Engineer: The binder covers a patch of strands and adjoining loops on a SET domain-containing protein from Bacteroidota. The target sequence is: MIPLPLVIPEPIKNDRVDFARVVRNPATGQFSLHATAFFDQGEMICEFGAVEIVDTPSYKTLQVGLRKHILLYPDCLQYTNHGCDPNVFFDTDKMQLIALKSVQPGDEMVFFYPSTEWKMASEFKCTCGTDQCLGIIKGASALTEEILQNYRLTSFIHLQLKNR

The starting design is an 81-residue minibinder: QMSLEEIAALSYEELMAYLQRLMAQAERGELDPAQVEGLSLEDARRVARVMRAKGQSNAEVFDFLLLVHDIREIYERQQAQ

Modelled complex:
């Protein structure tokens, strides 16, 4: 197989929203979500919602409660990857995607998965390459308060930490 | 017992009031199995789609889905004891 250039991601034709586009890395087949506009720190990027609530997590879901995982609307949001130095936050109280820092067009949008996920269905090795990288990504339940205090967390995760 | 079409035709306020009454019944162990069968995950997804088409906000649709999920969870827990 002749390797394809890794620097030419291929956008998905049917994912049209005004704030982002989904791209596919042809070398790995992995998807990512990239901003198509500027957002200042603290700015709302989009409102989001739920198509469905399910009892168990999957690669598509976002946790909002102990046995409550949503399938995101718009569905392009399922392609938001993990970052240990995140630039976006899913505010599940307001149902808004918030910029944690300046986001420029073309930037990949990443969130801290433990900010919403109490226990991960599957742990994975993070390849973000940042100085903050945690290595193996687990849910918030596996992280110390020392680590978690550096991140904005949903009220669901704060409640779980309080009851831990 | 309301059909899917009847549930989907309610205003948001009427729908949430109906579901809050079902929640209270579920908490008392008084929920009729037929009422739960009319609130399947598939039916809830279809009602949510109609709500969005009517212009209900994402937060309103989420509150609906959450309430349906909670009603079903309480009912199923009681049946498993």
């Amino acid at each position: 197989m002749i390797p394809l250039p890794l620097v030419i991601p291929e956008p998905i034709k049917n994912d049209r929203v005004d704030f982002a586009r989904v791209v596919r890395n042809p070398a790995t087949g992995q998807f990512s979500l990239h901003a198509t506009a500027f957002f200042d720190q603290g700015e709302m990027i989009c409102e989001f919602g739920a198509v469905e609530i399910v009892d168990t997590p999957s690669y598509k879901t976002l946790q909002v409660g102990l046995r409550k995982h949503i399938l995101l609307y718009p569905d392009c949001l399922q392609y938001t990857n993990h970052g240990c130095d995140p630039n976006v936050f899913f505010d599940t109280d307001k149902m808004q995607l918030i910029a944690l820092k300046s986001v420029q067009p073309g930037d990949e949008m990443v969130f801290f998965y433990p900010s919403t996920e109490w226990k991960m269905a599957s742990e994975f090795k993070c390849t973000c390459g940042t100085d903050q990288c945690l290595g193996i990504i687990k849910g918030a339940s596996a992280l110390t308060e020392e680590i978690l205090q550096n991140y904005r967390l949903t009220s669901f995760i704060h409640l779980q930490l309080k009851n831990r | 017992q309301m059909s899917l079409e009847e549930i989907a035709a309610l205003s948001y306020e009427e729908l949430m009031a109906y579901l809050q009454r079902l929640m209270a019944q579920a908490e008392r162990g008084e929920l009729d199995p037929a009422q739960v069968e009319g609130l399947s995950l598939e039916d809830a997804r279809r009602v949510a789609r109609v709500m969005r088409a009517k212009g209900q906000s994402n937060a309103e649709v989420f509150d609906f889905l959450l309430l349906v999920h909670d009603i079903r969870e309480i009912y199923e827990r009681q049946q498993a004891q």

What is that surface like?

Analyst: It mixes hydrophobic target residues, including I53, V64, I70 and M95, with charged ones: E52, D55, R67 and K68. The binder meets it with helices 4 and 5. Every structure and binding outcome here comes from computation, with nothing measured. Each design is compared with the template, meaning the best design so far.

Engineer: What happens with R52→Q? The binder's R52, on helix 4, hydrogen-bonds to the backbone of target A50 and lies against target Y73.

Analyst: The design ranks far worse, and no reliable bound arrangement is predicted. Glutamine can donate a hydrogen bond, but it probably lacks the reach and broad, flat tip that let arginine engage both backbone and ring.

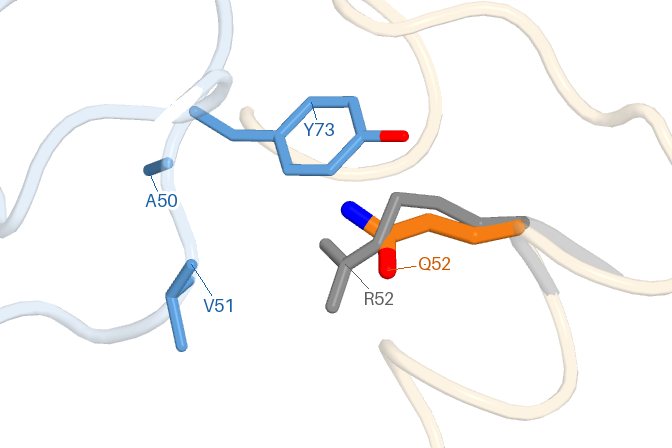
R52→Q overlaid on the earlier design's pose near target A50, V51 and Y73, with the old side chain gray, the new one orange and target residues blue. Dashes in these pictures mark polar contacts in a single prediction; a bond that most other predictions lack is treated as absent in the text.

Engineer: On helix 5, binder D70 forms a salt bridge with target K68. How does D70→S fare?

Analyst: Predicted binding is reduced. Serine only grazes K68. The binder's H69 trades its packing against that lysine for a hydrogen bond, and its E73 gains a salt bridge to it, but these apparently don't replace the lost charge pair.

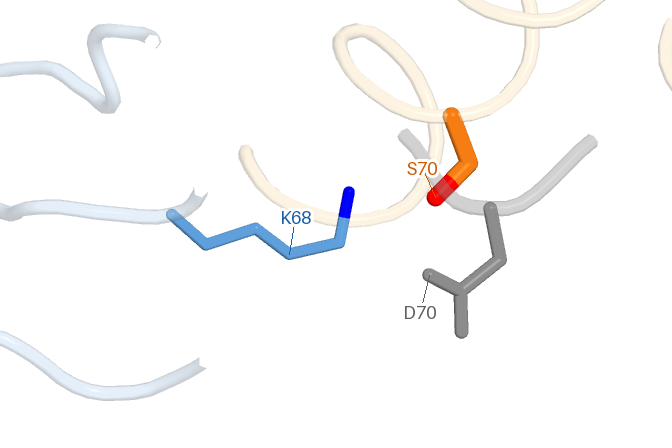
D70→S beside target K68.

Engineer: And N58→D? Binder N58, also on helix 5, rests against target F48 and G49.

Analyst: That ranks far worse, with no dependable pose. The shape hardly changes, so the likely trouble is swapping a neutral amide for a charge, which is costly to shield from water and may be repelled by the target's nearby E47.

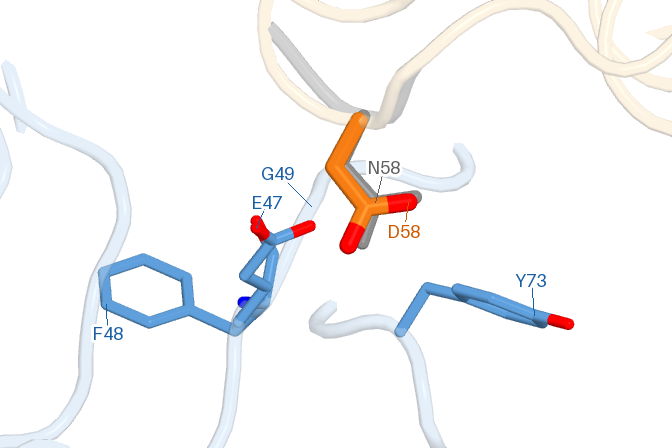
N58→D overlaid on the earlier design's pose, with target E47, F48, G49 and Y73.

Engineer: Binder H69 sits against target I53 and K68, and hydrogen-bonds to D55 and the backbone of R67. What does H69→Q do?

Analyst: Predicted binding is greatly reduced, and the binder's placement becomes uncertain. Glutamine offers both a donor and an acceptor, but a flexible chain presumably can't present them as the rigid ring does while also filling the space.

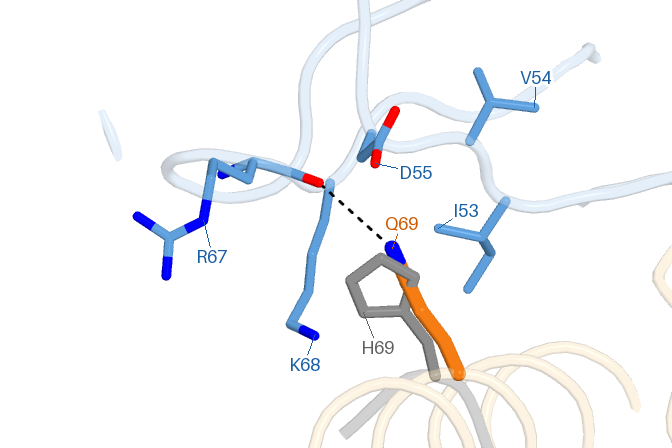
H69→Q among target I53, V54, D55, R67 and K68.

Engineer: What about F62→S? The binder's F62 nestles among target I53, V64, I70 and M95.

Analyst: It ranks far worse and yields no trustworthy complex. Those target residues form a hydrophobic patch well suited to a phenyl ring. A small, polar serine would leave most of it uncovered.

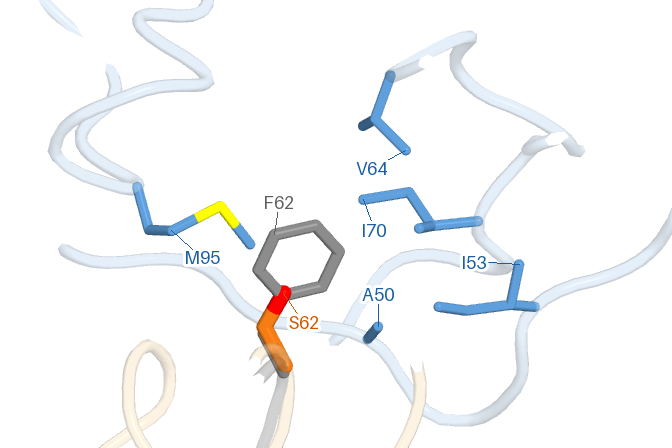
F62→S overlaid on the earlier design's pose, with target A50, I53, V64, I70 and M95.

Engineer: Back at binder D70, the salt-bridge partner of target K68, how does D70→H compare?

Analyst: Predicted binding falls sharply, further than with serine, and no pose is convincing. Both mutations remove the negative charge. Histidine also adds bulk, which may crowd the lysine.

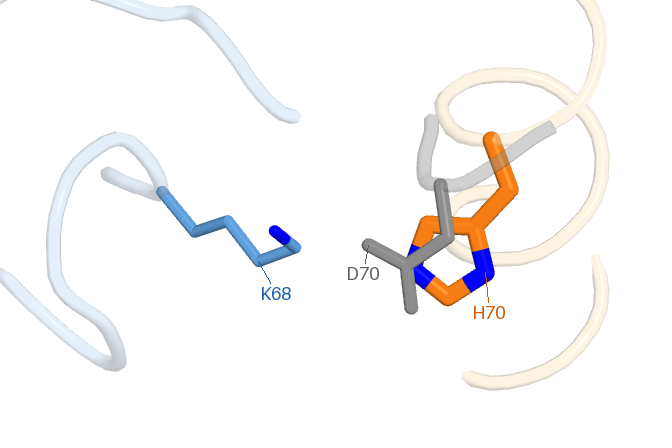
D70→H next to target K68.

Engineer: Take H69→L, replacing the binder ring that contacts target I53, D55, R67 and K68.

Analyst: The design ranks far worse, without a credible docked position. Leucine could plausibly lie against I53, but its side chain makes no hydrogen bonds. Together with the glutamine result, this suggests the site needs shape and polarity combined.

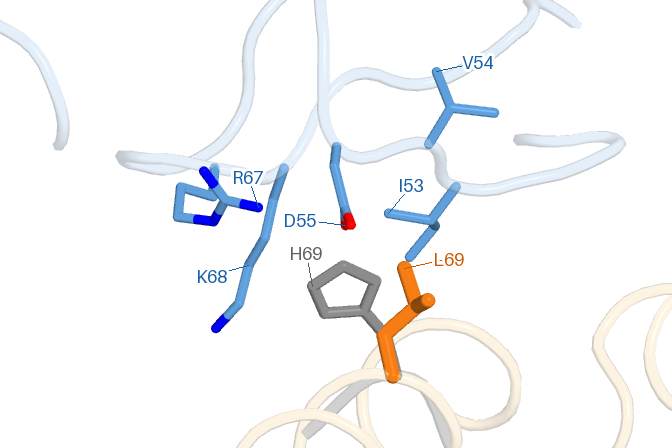
L65's neighbor position is not the focus here: H69→L is shown with target I53, V54, D55, R67 and K68.

Engineer: Binder L65, on helix 5, lies across target A50, E52 and I53. What comes of L65→N?

Analyst: A large reduction in predicted binding, and the complex is no longer placed with confidence. Leucine covers that stretch of strand with nonpolar surface. Asparagine would probably bury an amide there without suitable partners.

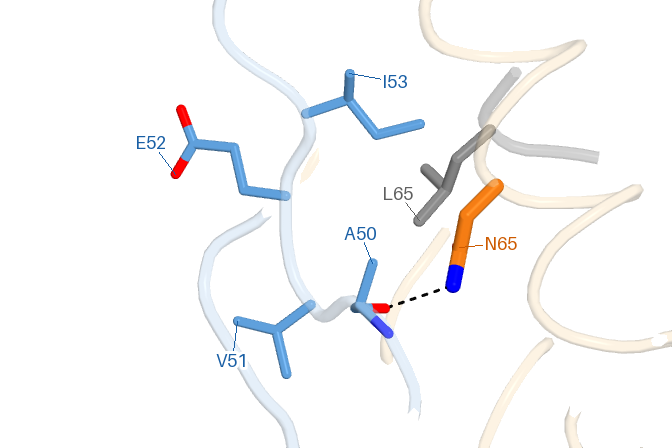
L65→N facing target A50, V51, E52 and I53.

Engineer: Farther along helix 5, binder E73 makes a salt bridge with target R67. How does E73→W rank?

Analyst: About the same, so the template stays. Tryptophan lies against R67 instead. Aromatic rings pair well with arginine, and that contact may offset the lost salt bridge.

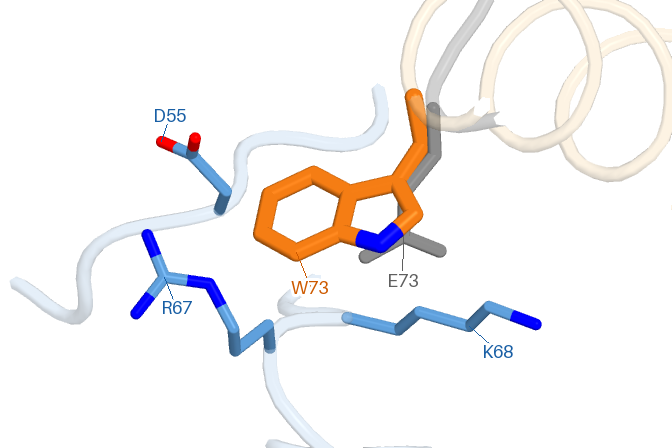
E73→W near target D55, R67 and K68.

Engineer: And E73→F, in place of the same glutamate that pairs with target R67?

Analyst: Predicted binding is essentially unchanged, and E73 is kept. Phenylalanine also leans on R67. Either both rings substitute adequately for the charge, or this position contributes little whichever residue occupies it.

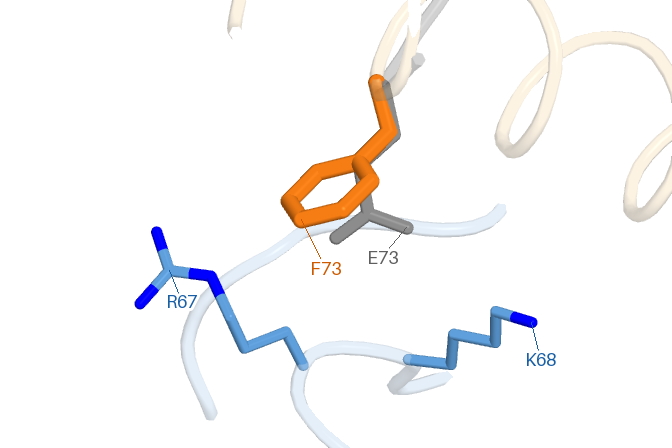
E73→F beside target R67 and K68.

Engineer: What does L65→D do to the binder leucine covering target A50, E52 and I53?

Analyst: It ranks far worse. Aspartate scarcely reaches A50 and I53, and other contacts shift. Binder R52 loses its hydrogen bond to the target's A50 backbone, and binder H69 loses its bond to target D55. Binder N58 leaves target G49, gaining contact with E47 and a bond to the F48 backbone, while binder A59 meets target K94. As with asparagine, losing the hydrophobic cover seems to unsettle the wider interface.

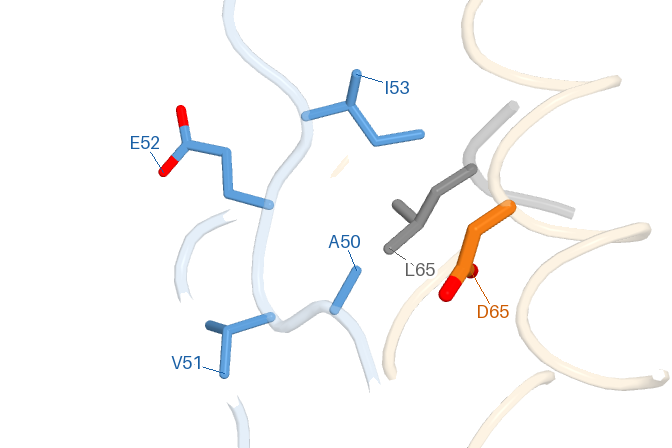
L65→D facing target A50, V51, E52 and I53.

Engineer: On helix 4, binder R45 touches target V51 and forms a salt bridge with E52. What about R45→H?

Analyst: The design ranks worse. Histidine contacts E52 but keeps neither the salt bridge nor the V51 contact, likely because it is shorter and mostly uncharged. The distant bridge between binder E73 and target R67 also disappears.

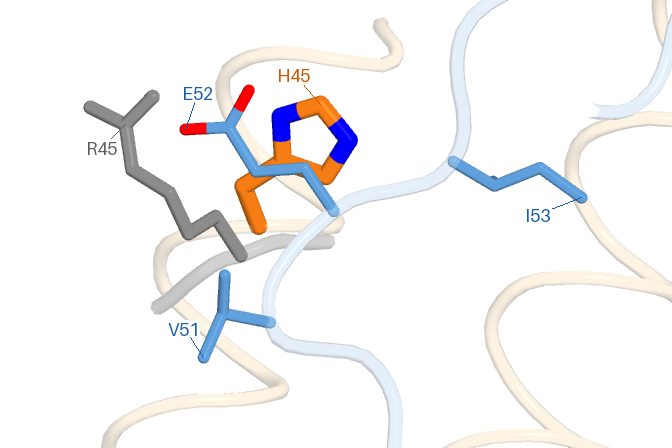
R45→H with target V51, E52 and I53.

Engineer: Binder L41, on the same helix, only brushes target E52 and I53. How does L41→Q fare?

Analyst: Predicted binding is improved, and this design becomes the template. Glutamine settles against E52, hydrogen-bonds to it, and also bonds to the backbone of I53. The amide appears to use polar groups on the strand that leucine could not engage.

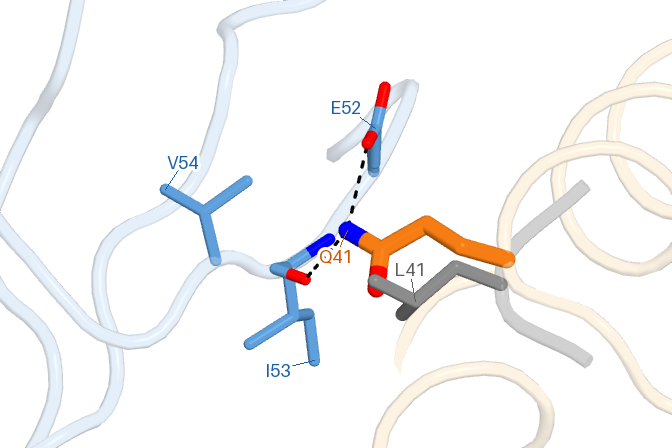
L41→Q beside target E52, I53 and V54.

Engineer: From that template, consider R52→A, at the binder arginine that contacts the target's A50 backbone and Y73 ring.

Analyst: It ranks far worse, and no reliable pose emerges. A methyl group is unlikely to reach either partner. Both replacements shorten the side chain and remove its charge, so they don't show which property matters more.

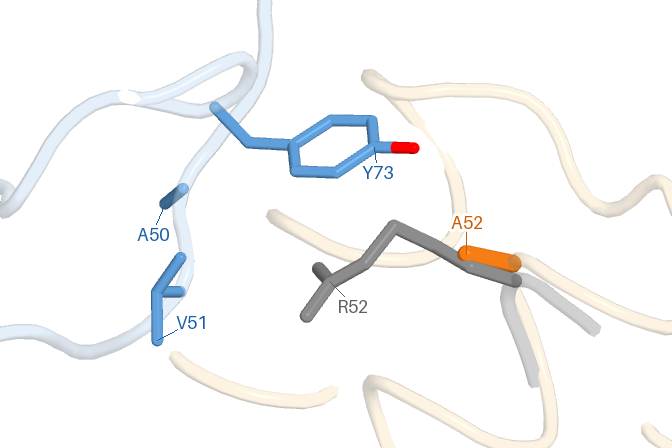
R52→A overlaid on the earlier design's pose near target A50, V51 and Y73.

Engineer: Binder L66, on helix 5, rests against target I53 and K68. What happens with L66→E?

Analyst: This ranks better and joins Q41 in the template. Glutamate gives up the I53 contact but stays against K68 and adds a salt bridge to it. Complementing the lysine's charge seems to be worth more here than the hydrophobic contact.

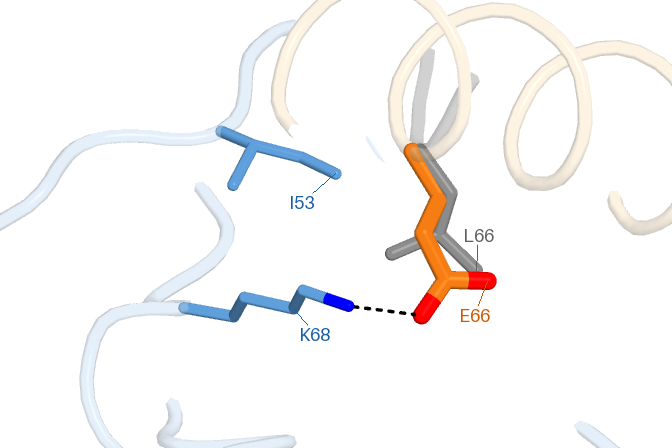
L66→E with target I53 and K68.

Engineer: How about H69→D, replacing the binder histidine that packs with target I53 and K68 and bonds to D55 and the R67 backbone?

Analyst: Predicted binding is reduced. Aspartate retains only the I53 contact. Despite the nearby positive residues it forms no salt bridge, and target D55 may repel it. Like glutamine and leucine, it seems unable to reproduce the ring's fit. Its penalty is smaller than theirs, but the template has changed too, and the contacts don't explain the difference.

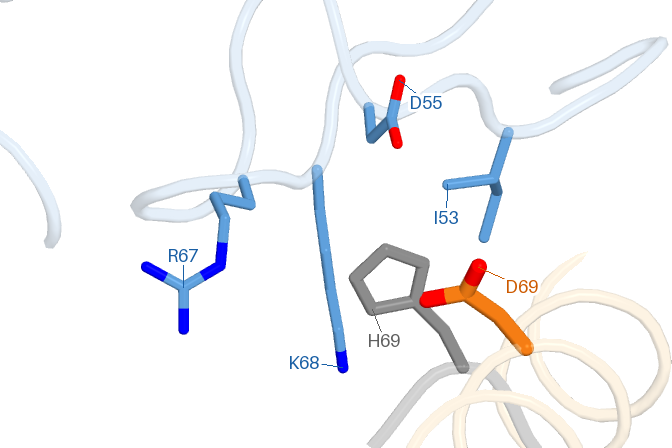
H69→D among target I53, D55, R67 and K68.

Engineer: Binder A59, on helix 5, has no consistent contact with the target. What does A59→Q do?

Analyst: The design ranks better, so Q59 is carried forward with Q41 and E66. The longer side chain makes only glancing contact with target D93 and M95. It might extend the interface a little, but such light contacts don't clearly account for the gain.

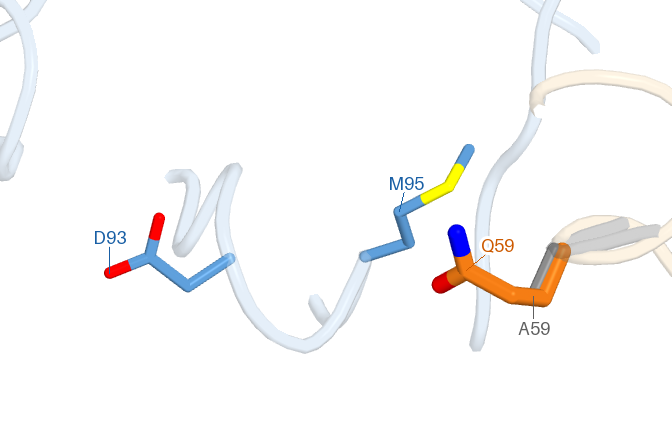
A59→Q near target D93 and M95.

Engineer: Binder E66 now lies along target K68 and forms a salt bridge with it. How does E66→L rank on this template?

Analyst: Worse, so glutamate stays. Leucine regains its contact with target I53 and still touches K68, but the salt bridge is gone. The reversal supports a preference for negative charge here, with or without binder Q59.

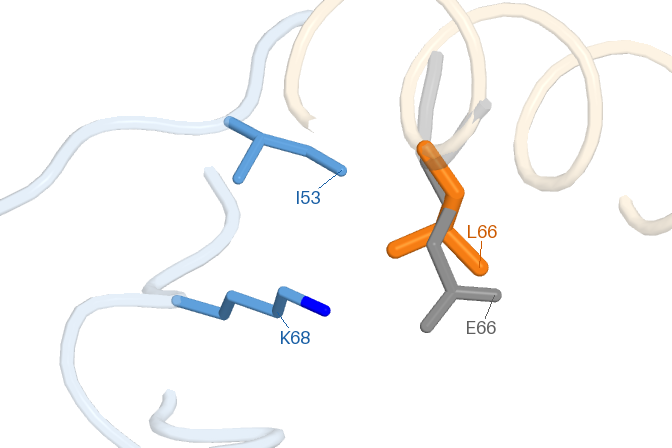
E66→L with target I53 and K68.

Engineer: Which design is best overall?

Analyst: The one combining L41→Q, A59→Q and L66→E. It ranks far better than the starting design, and its interface is predicted with confidence. Its sequence is: QMSLEEIAALSYEELMAYLQRLMAQAERGELDPAQVEGLSQEDARRVARVMRAKGQSNQEVFDFLELVHDIREIYERQQAQ

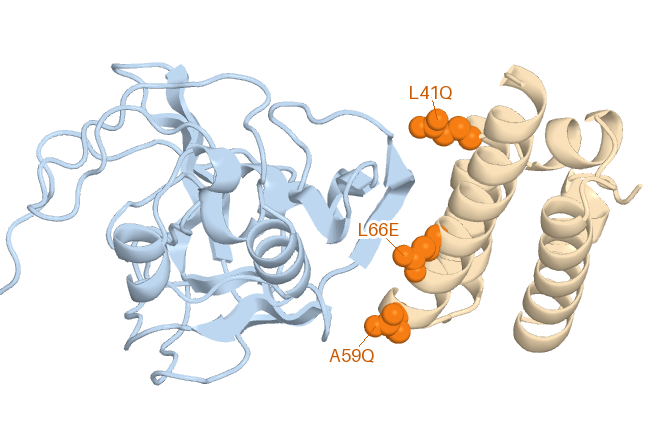
The whole final complex, with the target pale blue, the binder pale orange and the side chains that differ from the start as orange spheres.

Engineer: So what does this target want from a binder?

Analyst: The predictions favor a hydrophobic center, with binder F62 on the target's I53, V64, I70 and M95 patch and binder L65 over the adjoining strand. Around it, they favor precisely fitted polar side chains: binder R52 reaching the target's A50 backbone and Y73, a neutral N58 against target F48 and G49, and the H69 ring linking target D55 with the R67 backbone.

They also favor acidic residues at binder positions 66 and 70, both facing target K68, and an amide at 41 for target E52 and the I53 backbone. Arginine is preferred to histidine at binder 45, although in the final design it keeps only its contact with target V51. Glutamine is preferred to alanine at binder 59 for unclear reasons, and binder 73 accepts glutamate or an aromatic ring.

The binder changes to avoid, by these predictions, are small polar residues at 62 or 65, a negative charge at 58, shortening R52, replacing H69, and removing either acid beside the target's K68.